# Shaping a minibinder against Acb1

How can one small protein satisfy a surface where aromatic rings sit among histidines and threonines, charged loops lie alongside, and a greasy patch follows? Any polar group it buries needs a new partner, while the nonpolar parts need a close fit. This site belongs to the anti-CBASS protein Acb1 of Yersinia phage phiR1-RT, and the binder is a 64-residue design with three helices.

Target sequence: MLTFDEAAEGLYVAAKYSELTLDAIEMLQRELKVPNPVPREKIHSTICYSRVMVPYSVASGSFEVATSGHLEVWNHGSSPLLVLVLDSDYLRCRHQYARAIGATHDFQDYTPHITLSYNVGVLKYPKEKYPIRVVLDREYKEPLKLDWADDLK

Starting binder: QADAFSAEEQRRREADHDAAGNPENRKAAAEQAGDDRDPEIRRLLRRIRRRLRESFGDEVFRQQ

Backbone model:
């Protein structure tokens, strides 16, 4: 049924947040006048983007994953992203759990964050850290299709 | 499952992942960031901190 190329699936895991946290994120997007803001229902933090499928057990529960963070802009081609980088031991530990059971990570570092916009343009924003309470609602996982954009398959 | 694998959502995941992993993308963008000494930026930061305090209560900010 599956071929080698068509059967190649990885793993995607992300955190979803409490309503109070989503309220705070939306407030940040409004106060910063963020262009192209990520909609509330799409707010998340990636824990694992793995080229290999592993048996990750998702967590759920209402507890803090971060109490502070800061804003950064990350380039991606001509579409700069605005992100809230989180000081999160929880997310780092969950990422390391995924790595310990065999998940891959394409880069040297893992930076837990929430993307506020995928195309922020030029925006004045404060660089200092500030307190923000980020509370988990649940993790979710799904297969990561590795060659979906490559039509050779 | 279709929503989780929509072409637009996959592009956003890839953009997020690739941007986070490349230090040059982060370094170049930081050079374009505002100056925190700018009075406008300081006012924005104070407003954001006040709004967050109102949302989460004073305990998070009492040592500020």
């Amino acid at each position: 049924m599956l071929t080698f190329d068509e059967a190649a699936e990885g793993l995607y895991v992300a955190a979803k947040y409490s309503e109070l946290t989503l309220d705070a994120i939306e407030m940040l997007q409004r106060e910063l006048k963020v262009p192209n803001p990520v909609p509330r229902e799409k707010i998340h933090s990636t824990i694992c983007y793995s080229r290999v499928m592993v048996p990750y057990s998702v967590a759920s529960g209402s507890f803090e994953v971060a109490t502070s963070g800061h804003l950064e802009v990350w380039n991606h081609g001509s579409s700069p992203l605005l992100v809230l980088v989180l000081d999160s031991d929880y997310l780092r530990c969950r990422h390391q759990y995924a790595r310990a059971i065999g998940a891959t990570h394409d880069f040297q570092d893992y930076t837990p964050h929430i993307t506020l916009s995928y195309n922020v343009g030029v925006l004045k924003y404060p660089k200092e850290k500030y307190p923000i309470r980020v509370v988990l609602d649940r993790e979710y996982k799904e297969p990561l299709k590795l060659d979906w954009a490559d039509d050779l398959k | 499952q279709a929503d989780a694998f929509s072409a637009e959502e996959q592009r956003r995941r890839e953009a997020d992942h690739d941007a986070a992993g490349n230090p040059e993308n982060r370094k170049a963008a930081a050079e374009q960031a505002g100056d925190d000494r700018d009075p406008e930026i300081r006012r924005l930061l104070r407003r954001i901190r006040r709004r967050l305090r109102e949302s989460f209560g004073d305990e998070v900010f009492r040592q500020q």

All structures and outcomes here are computed predictions rather than measurements, and real binding may differ. Each step makes one or more substitutions in the template, meaning the best design so far, and is compared with it.

## The binder's loop and third helix

What does D36->F do, given that this loop aspartate touches target P126 and K127 and hydrogen bonds to the backbone of K127 and E128, close to the negative charge of E128?

Result: The substitution is predicted to be neutral and is not kept. F36 finds no lasting contact. Relief of charge repulsion may offset the lost hydrogen bonds.

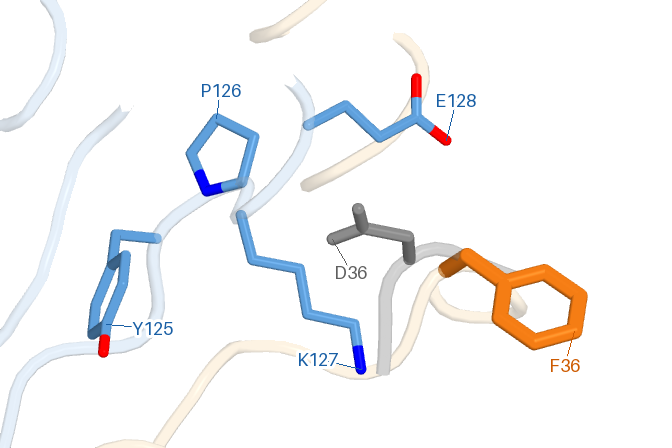
D36->F near target P126, K127 and E128, with the old side chain gray, the new one orange and target residues blue. Here and below, any dashes link polar atoms that lie close in one sampled model; the text follows the consensus of the predictions, so the two can differ.

What about F56->W in helix 3, where phenylalanine rests against target L20, A24, I132 and R133?

Result: The design ranks about level, so the template stands. W56 trades target I132 for T21 and V135, suggesting that the patch accommodates a larger ring without rewarding it.

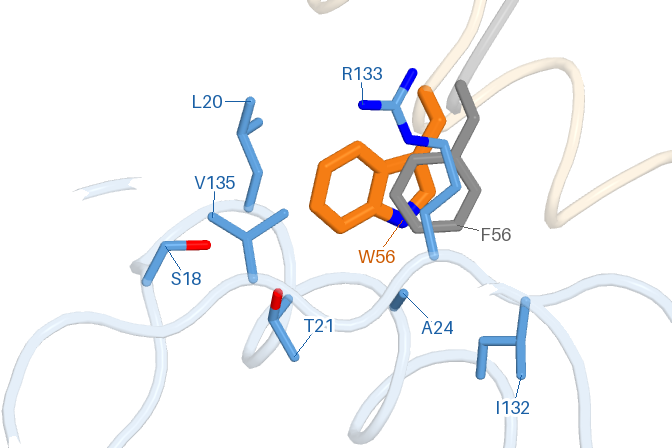
F56->W among target L20, T21, A24, I132, R133 and V135.

## The first helix and the loop

How does H17->Q fare, replacing a helix 1 histidine that contacts target Y49, D106 and F107 and hydrogen bonds to D106?

Result: The modelled interface holds steady, and H17 stays. Q17 keeps only target Y49. New contacts near the binder's N-terminus might compensate.

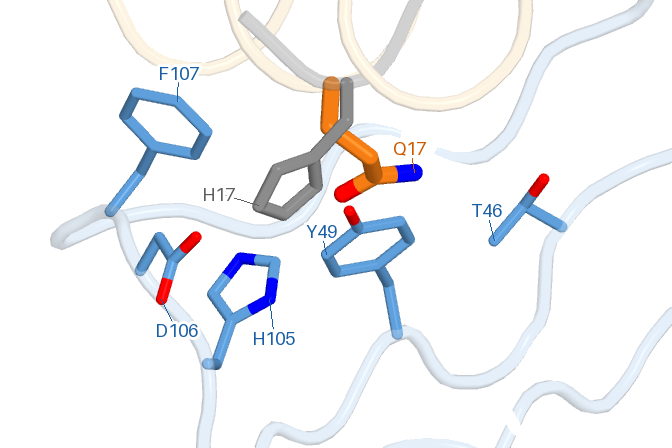
H17->Q beside target Y49, D106 and F107.

What follows from A20->D, at a helix 1 alanine lying against target W74?

Result: Predicted binding is about the same, and the template is unchanged. D20 retains that contact, reaches target H113 and hydrogen bonds to T111. The cost of stripping water from a carboxylate may cancel those gains, and binder R26 also loses its salt bridge to target E72.

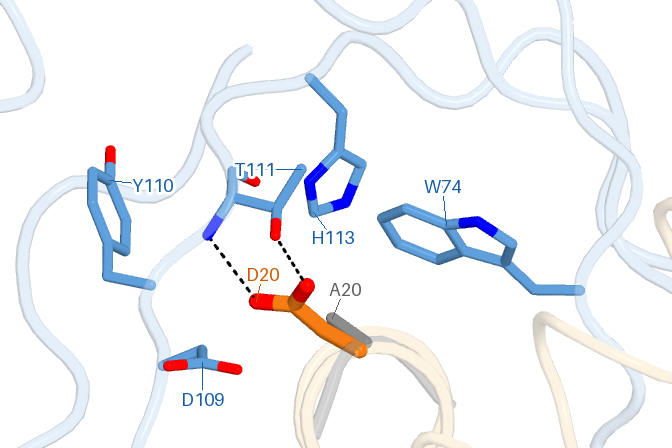
A20->D with target W74, T111 and H113.

What happens when E14->Y, D18->L and D36->K come together? In helix 1, E14 grazes target Y49 and W148, and D18 grazes target H76 and F107, while D36 bonds to the target's backbone at K127 and E128.

Result: The combination ranks lower and is dropped. Y14 meets target Y49 and hydrogen bonds to target R51, and L18 settles against target H76 and F107, but K36 hardly reaches target E128. Lost hydrogen bonds, including that from binder D16 to target T115, may outweigh the added packing, though no single substitution can be blamed.

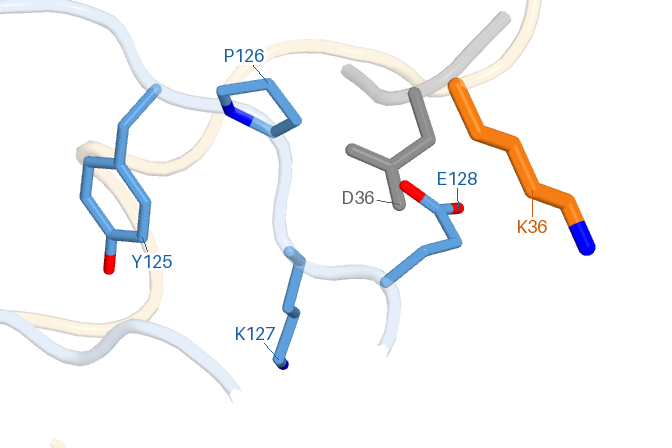
D36->K next to target P126, K127 and E128.

How does helix 1 respond to E9->G, Q10->E and H17->N? E9 forms a salt bridge with target K42, Q10 touches target W148, and H17 meets target Y49, D106 and F107.

Result: The set is predicted to be neutral and is not adopted. The binder shifts, with G9 making no stable contact, E10 touching target Y12, and N17 touching target L81 and hydrogen bonding to T115. One arrangement seems to replace another of similar worth.

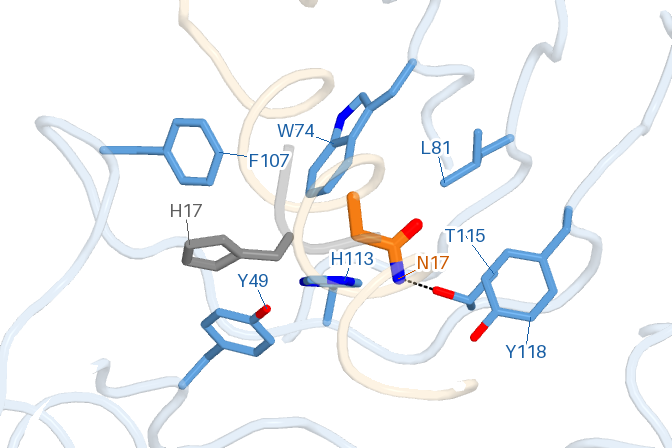
H17->N amid target Y49, L81, F107 and T115.

Does R12->Q matter, where the helix 1 arginine leans on target Y118?

Result: The ranking scarcely moves, and R12 remains. Glutamine leans on the same ring, so this contact probably needs no positive charge.

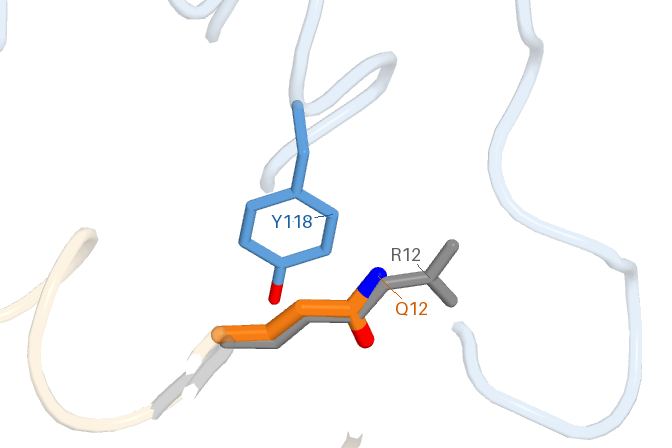
R12->Q alongside target Y118.

And A20->G, which removes the methyl group that touches target W74?

Result: The modelled interface improves, and G20 enters the template. Glycine only brushes target W74 and T111, so added contacts do not explain the gain. Having no side chain may let the backbone bend or approach in a way that neither alanine nor aspartate allows.

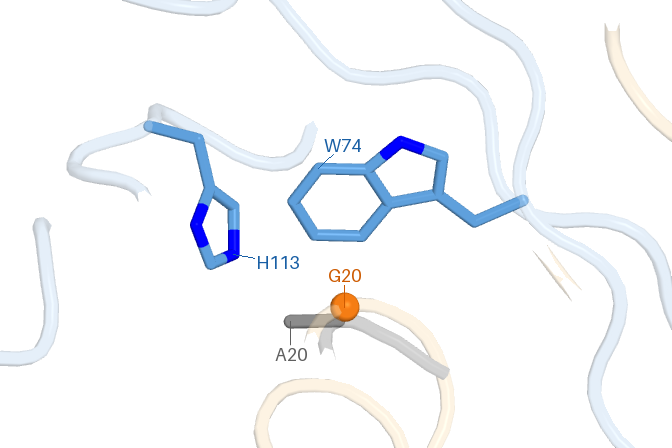
A20->G near target W74 and H113.

## The second helix and its neighbours

What comes of A33->V, where the helix 2 alanine sits against target Y125 and K127?

Result: The substitution is predicted to be deleterious and is discarded. V33 has the same partners, but binder R26 and A29 lose packing with target T111 and W74, respectively. Branched valine, which suits helices less well than alanine, may nudge helix 2 out of place.

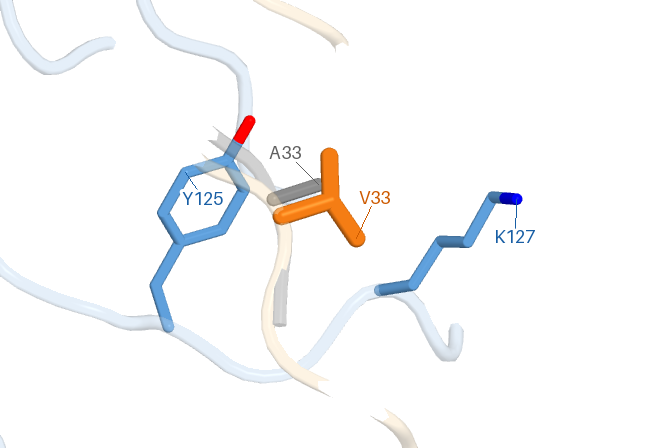
A33->V facing target Y125 and K127.

What is the joint effect of F5->V, N25->I and I41->E? F5, near the N-terminus, touches target P143 and K145. N25 in helix 2 hydrogen bonds to the backbone of target N75, and I41 in helix 3 lies on target K124, Y125 and P126.

Result: This design is superior by the score, and all three substitutions carry forward. V5 only skims target E142, I25 lies against target W74, and E41 touches target Y125 and forms a salt bridge with K127. Both the nonpolar contact and the charge pair could help, but this step cannot separate them.

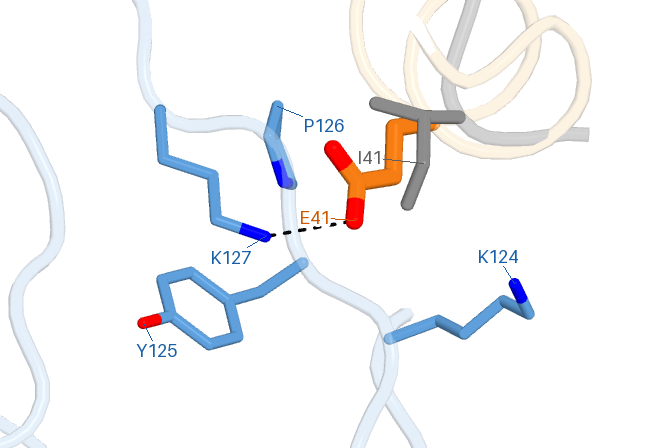
I41->E with target K124, Y125, P126 and K127.

What if I25->N alone restores asparagine, replacing the isoleucine on target W74?

Result: The design is expected to be a far weaker binder, so I25 stays. N25 regains its hydrogen bonds to target N75 but leaves W74, and several helix 1 contacts with target Y49 disappear. Isoleucine thus matters in this template, probably because covering the tryptophan ring is worth more than hydrogen bonds that compete with water.

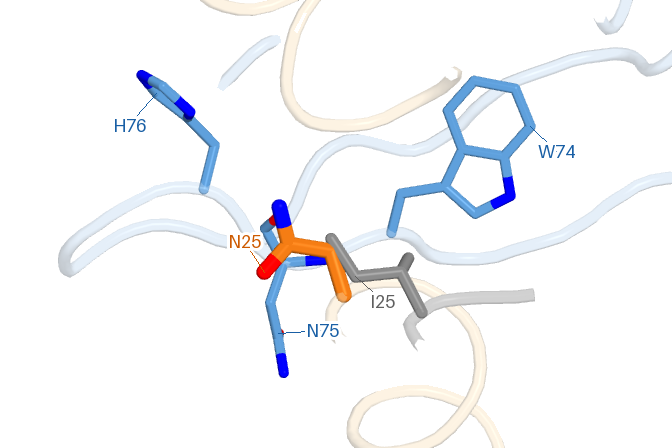
I25->N beside target W74, N75 and H76.

## Contacts along the first and third helices

How does E14->Y fare by itself, now that this helix 1 glutamate rests on target Y49?

Result: It is predicted to be neutral and is left out. Y14 touches the same ring, while binder Q10 and R13 lose their contacts with it, so tyrosine may merely redistribute the interactions.

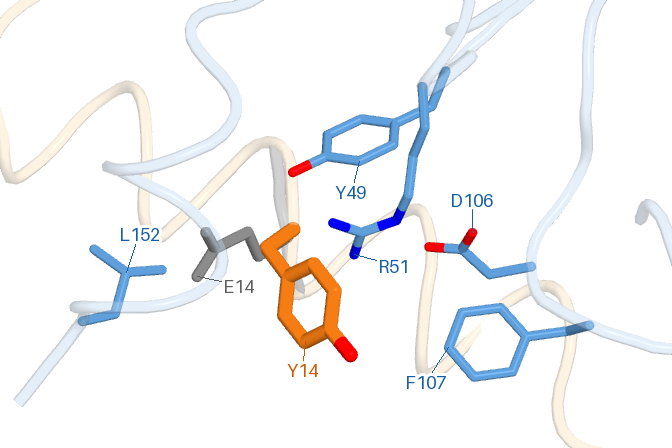
E14->Y near target Y49, R51 and F107.

What does L45->F change, where the helix 3 leucine meets target P126, E128 and Y130?

Result: The two designs rank about equally, and L45 is retained. F45 keeps those partners and adds target K129. Leucine apparently already supplies the useful nonpolar surface.

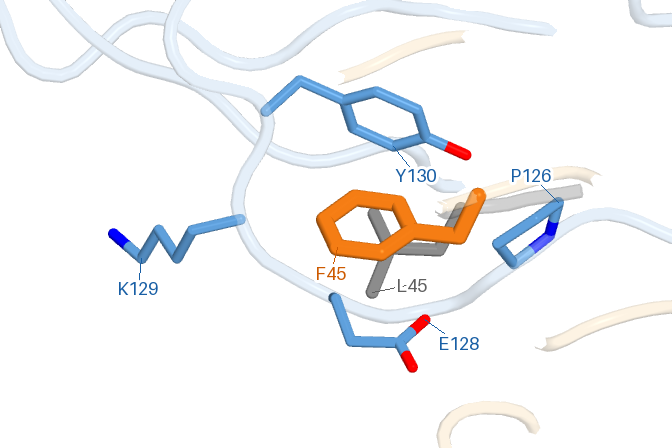
L45->F against target P126, E128, K129 and Y130.

What about D18->E, lengthening a helix 1 aspartate that now hydrogen bonds to target H76 and touches both H76 and F107?

Result: The design ranks slightly higher and becomes the template. E18 makes the same contacts, which leaves the small gain unexplained, although extra reach might ease the hydrogen bond's geometry.

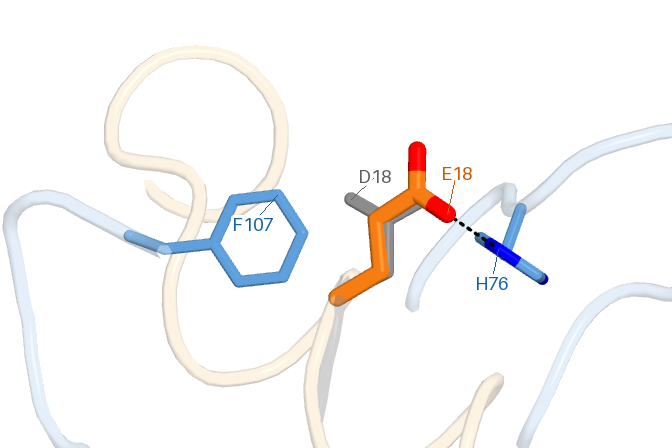
D18->E with target H76 and F107.

How is A19->G received, at a helix 1 alanine touching target W74 and H76?

Result: Expected binding is little changed, and A19 stays. G19 keeps only a faint contact with target W74. Binder A15 now meets target H76, perhaps making up the difference.

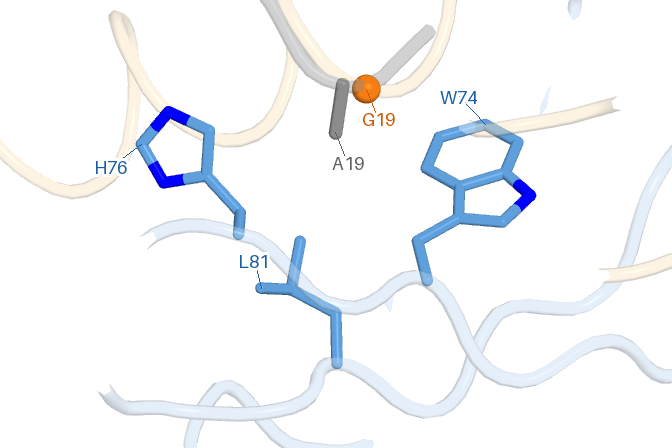
A19->G next to target W74, H76 and L81.

What do E18->D, G20->A and L45->Q do together? E18 hydrogen bonds to target H76 and touches F107, G20 now makes backbone hydrogen bonds with target T111, and L45 lies on target P126, E128 and Y130.

Result: The modelled interface deteriorates sharply, and none is kept. D18 scarcely reaches its partners, and A20 exchanges the bonds to target T111 for contact with W74. Q45 still touches target P126 and E128 but hydrogen bonds to Y130 instead of packing against it. A cost from alanine would fit the earlier comparison at position 20, but each substitution's share is unknown.

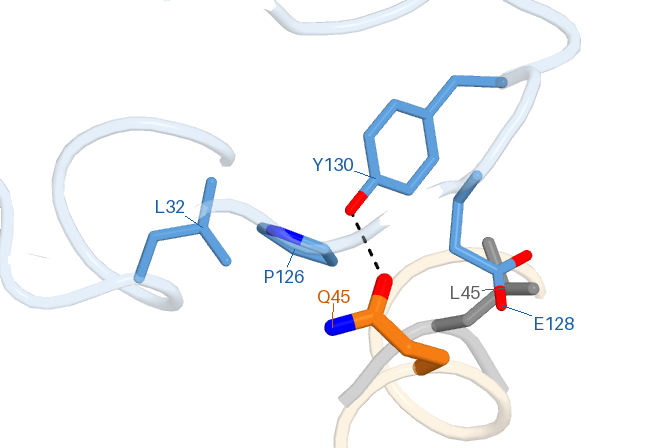
L45->Q among target L32, P126, E128 and Y130.

What happens with G20->Q alone, at the glycine whose backbone bonds to target T111?

Result: The design ranks far lower, and the template keeps G20. Q20 contacts target W74 and F107 and hydrogen bonds to the T111 backbone, but the direct pairing of backbones is gone, and binder D16 loses target Y118. As with alanine and aspartate, a side chain here probably prevents the closest fit.

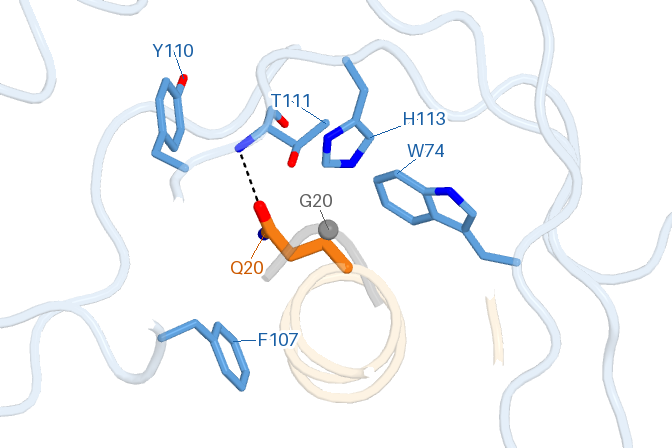
G20->Q amid target W74, F107 and T111.

## The whole interface

The best design is the template produced by D18->E, which also carries F5->V, A20->G, N25->I and I41->E. It ranks far higher than the start, and its interface is predicted with moderate confidence.

Final binder: QADAVSAEEQRRREADHEAGGNPEIRKAAAEQAGDDRDPEERRLLRRIRRRLRESFGDEVFRQQ

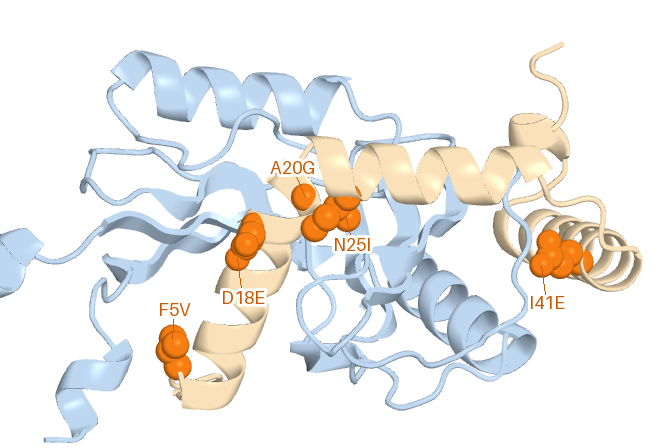
The final complex, with the target pale blue, the binder pale orange and side chains that differ from the start as orange spheres.

What does this target want from a binder? The predictions most clearly favor glycine at position 20, whose backbone pairs with target T111, and nonpolar isoleucine at 25, covering target W74. They slightly prefer glutamate to aspartate at 18, beside target H76. Nearby, binder D16 hydrogen bonds to target H113, T115 and Y118, and binder R26 pairs with target E72, though neither position is tested.

Along helix 3, the modelled interface places nonpolar L45, I48, L52 and F56 on the patch around target L28, Y130 and I132. Complementary charges flank them, with binder R47 and R51 facing target E31, and binder E41, whose own contribution is unresolved, facing target K127.

The predictions argue against a side chain at 20, asparagine at 25 and valine in place of alanine at 33, and they show no gain from larger aromatic residues at 14, 45 or 56. Above all, they favor a close backbone fit and nonpolar cover around target W74.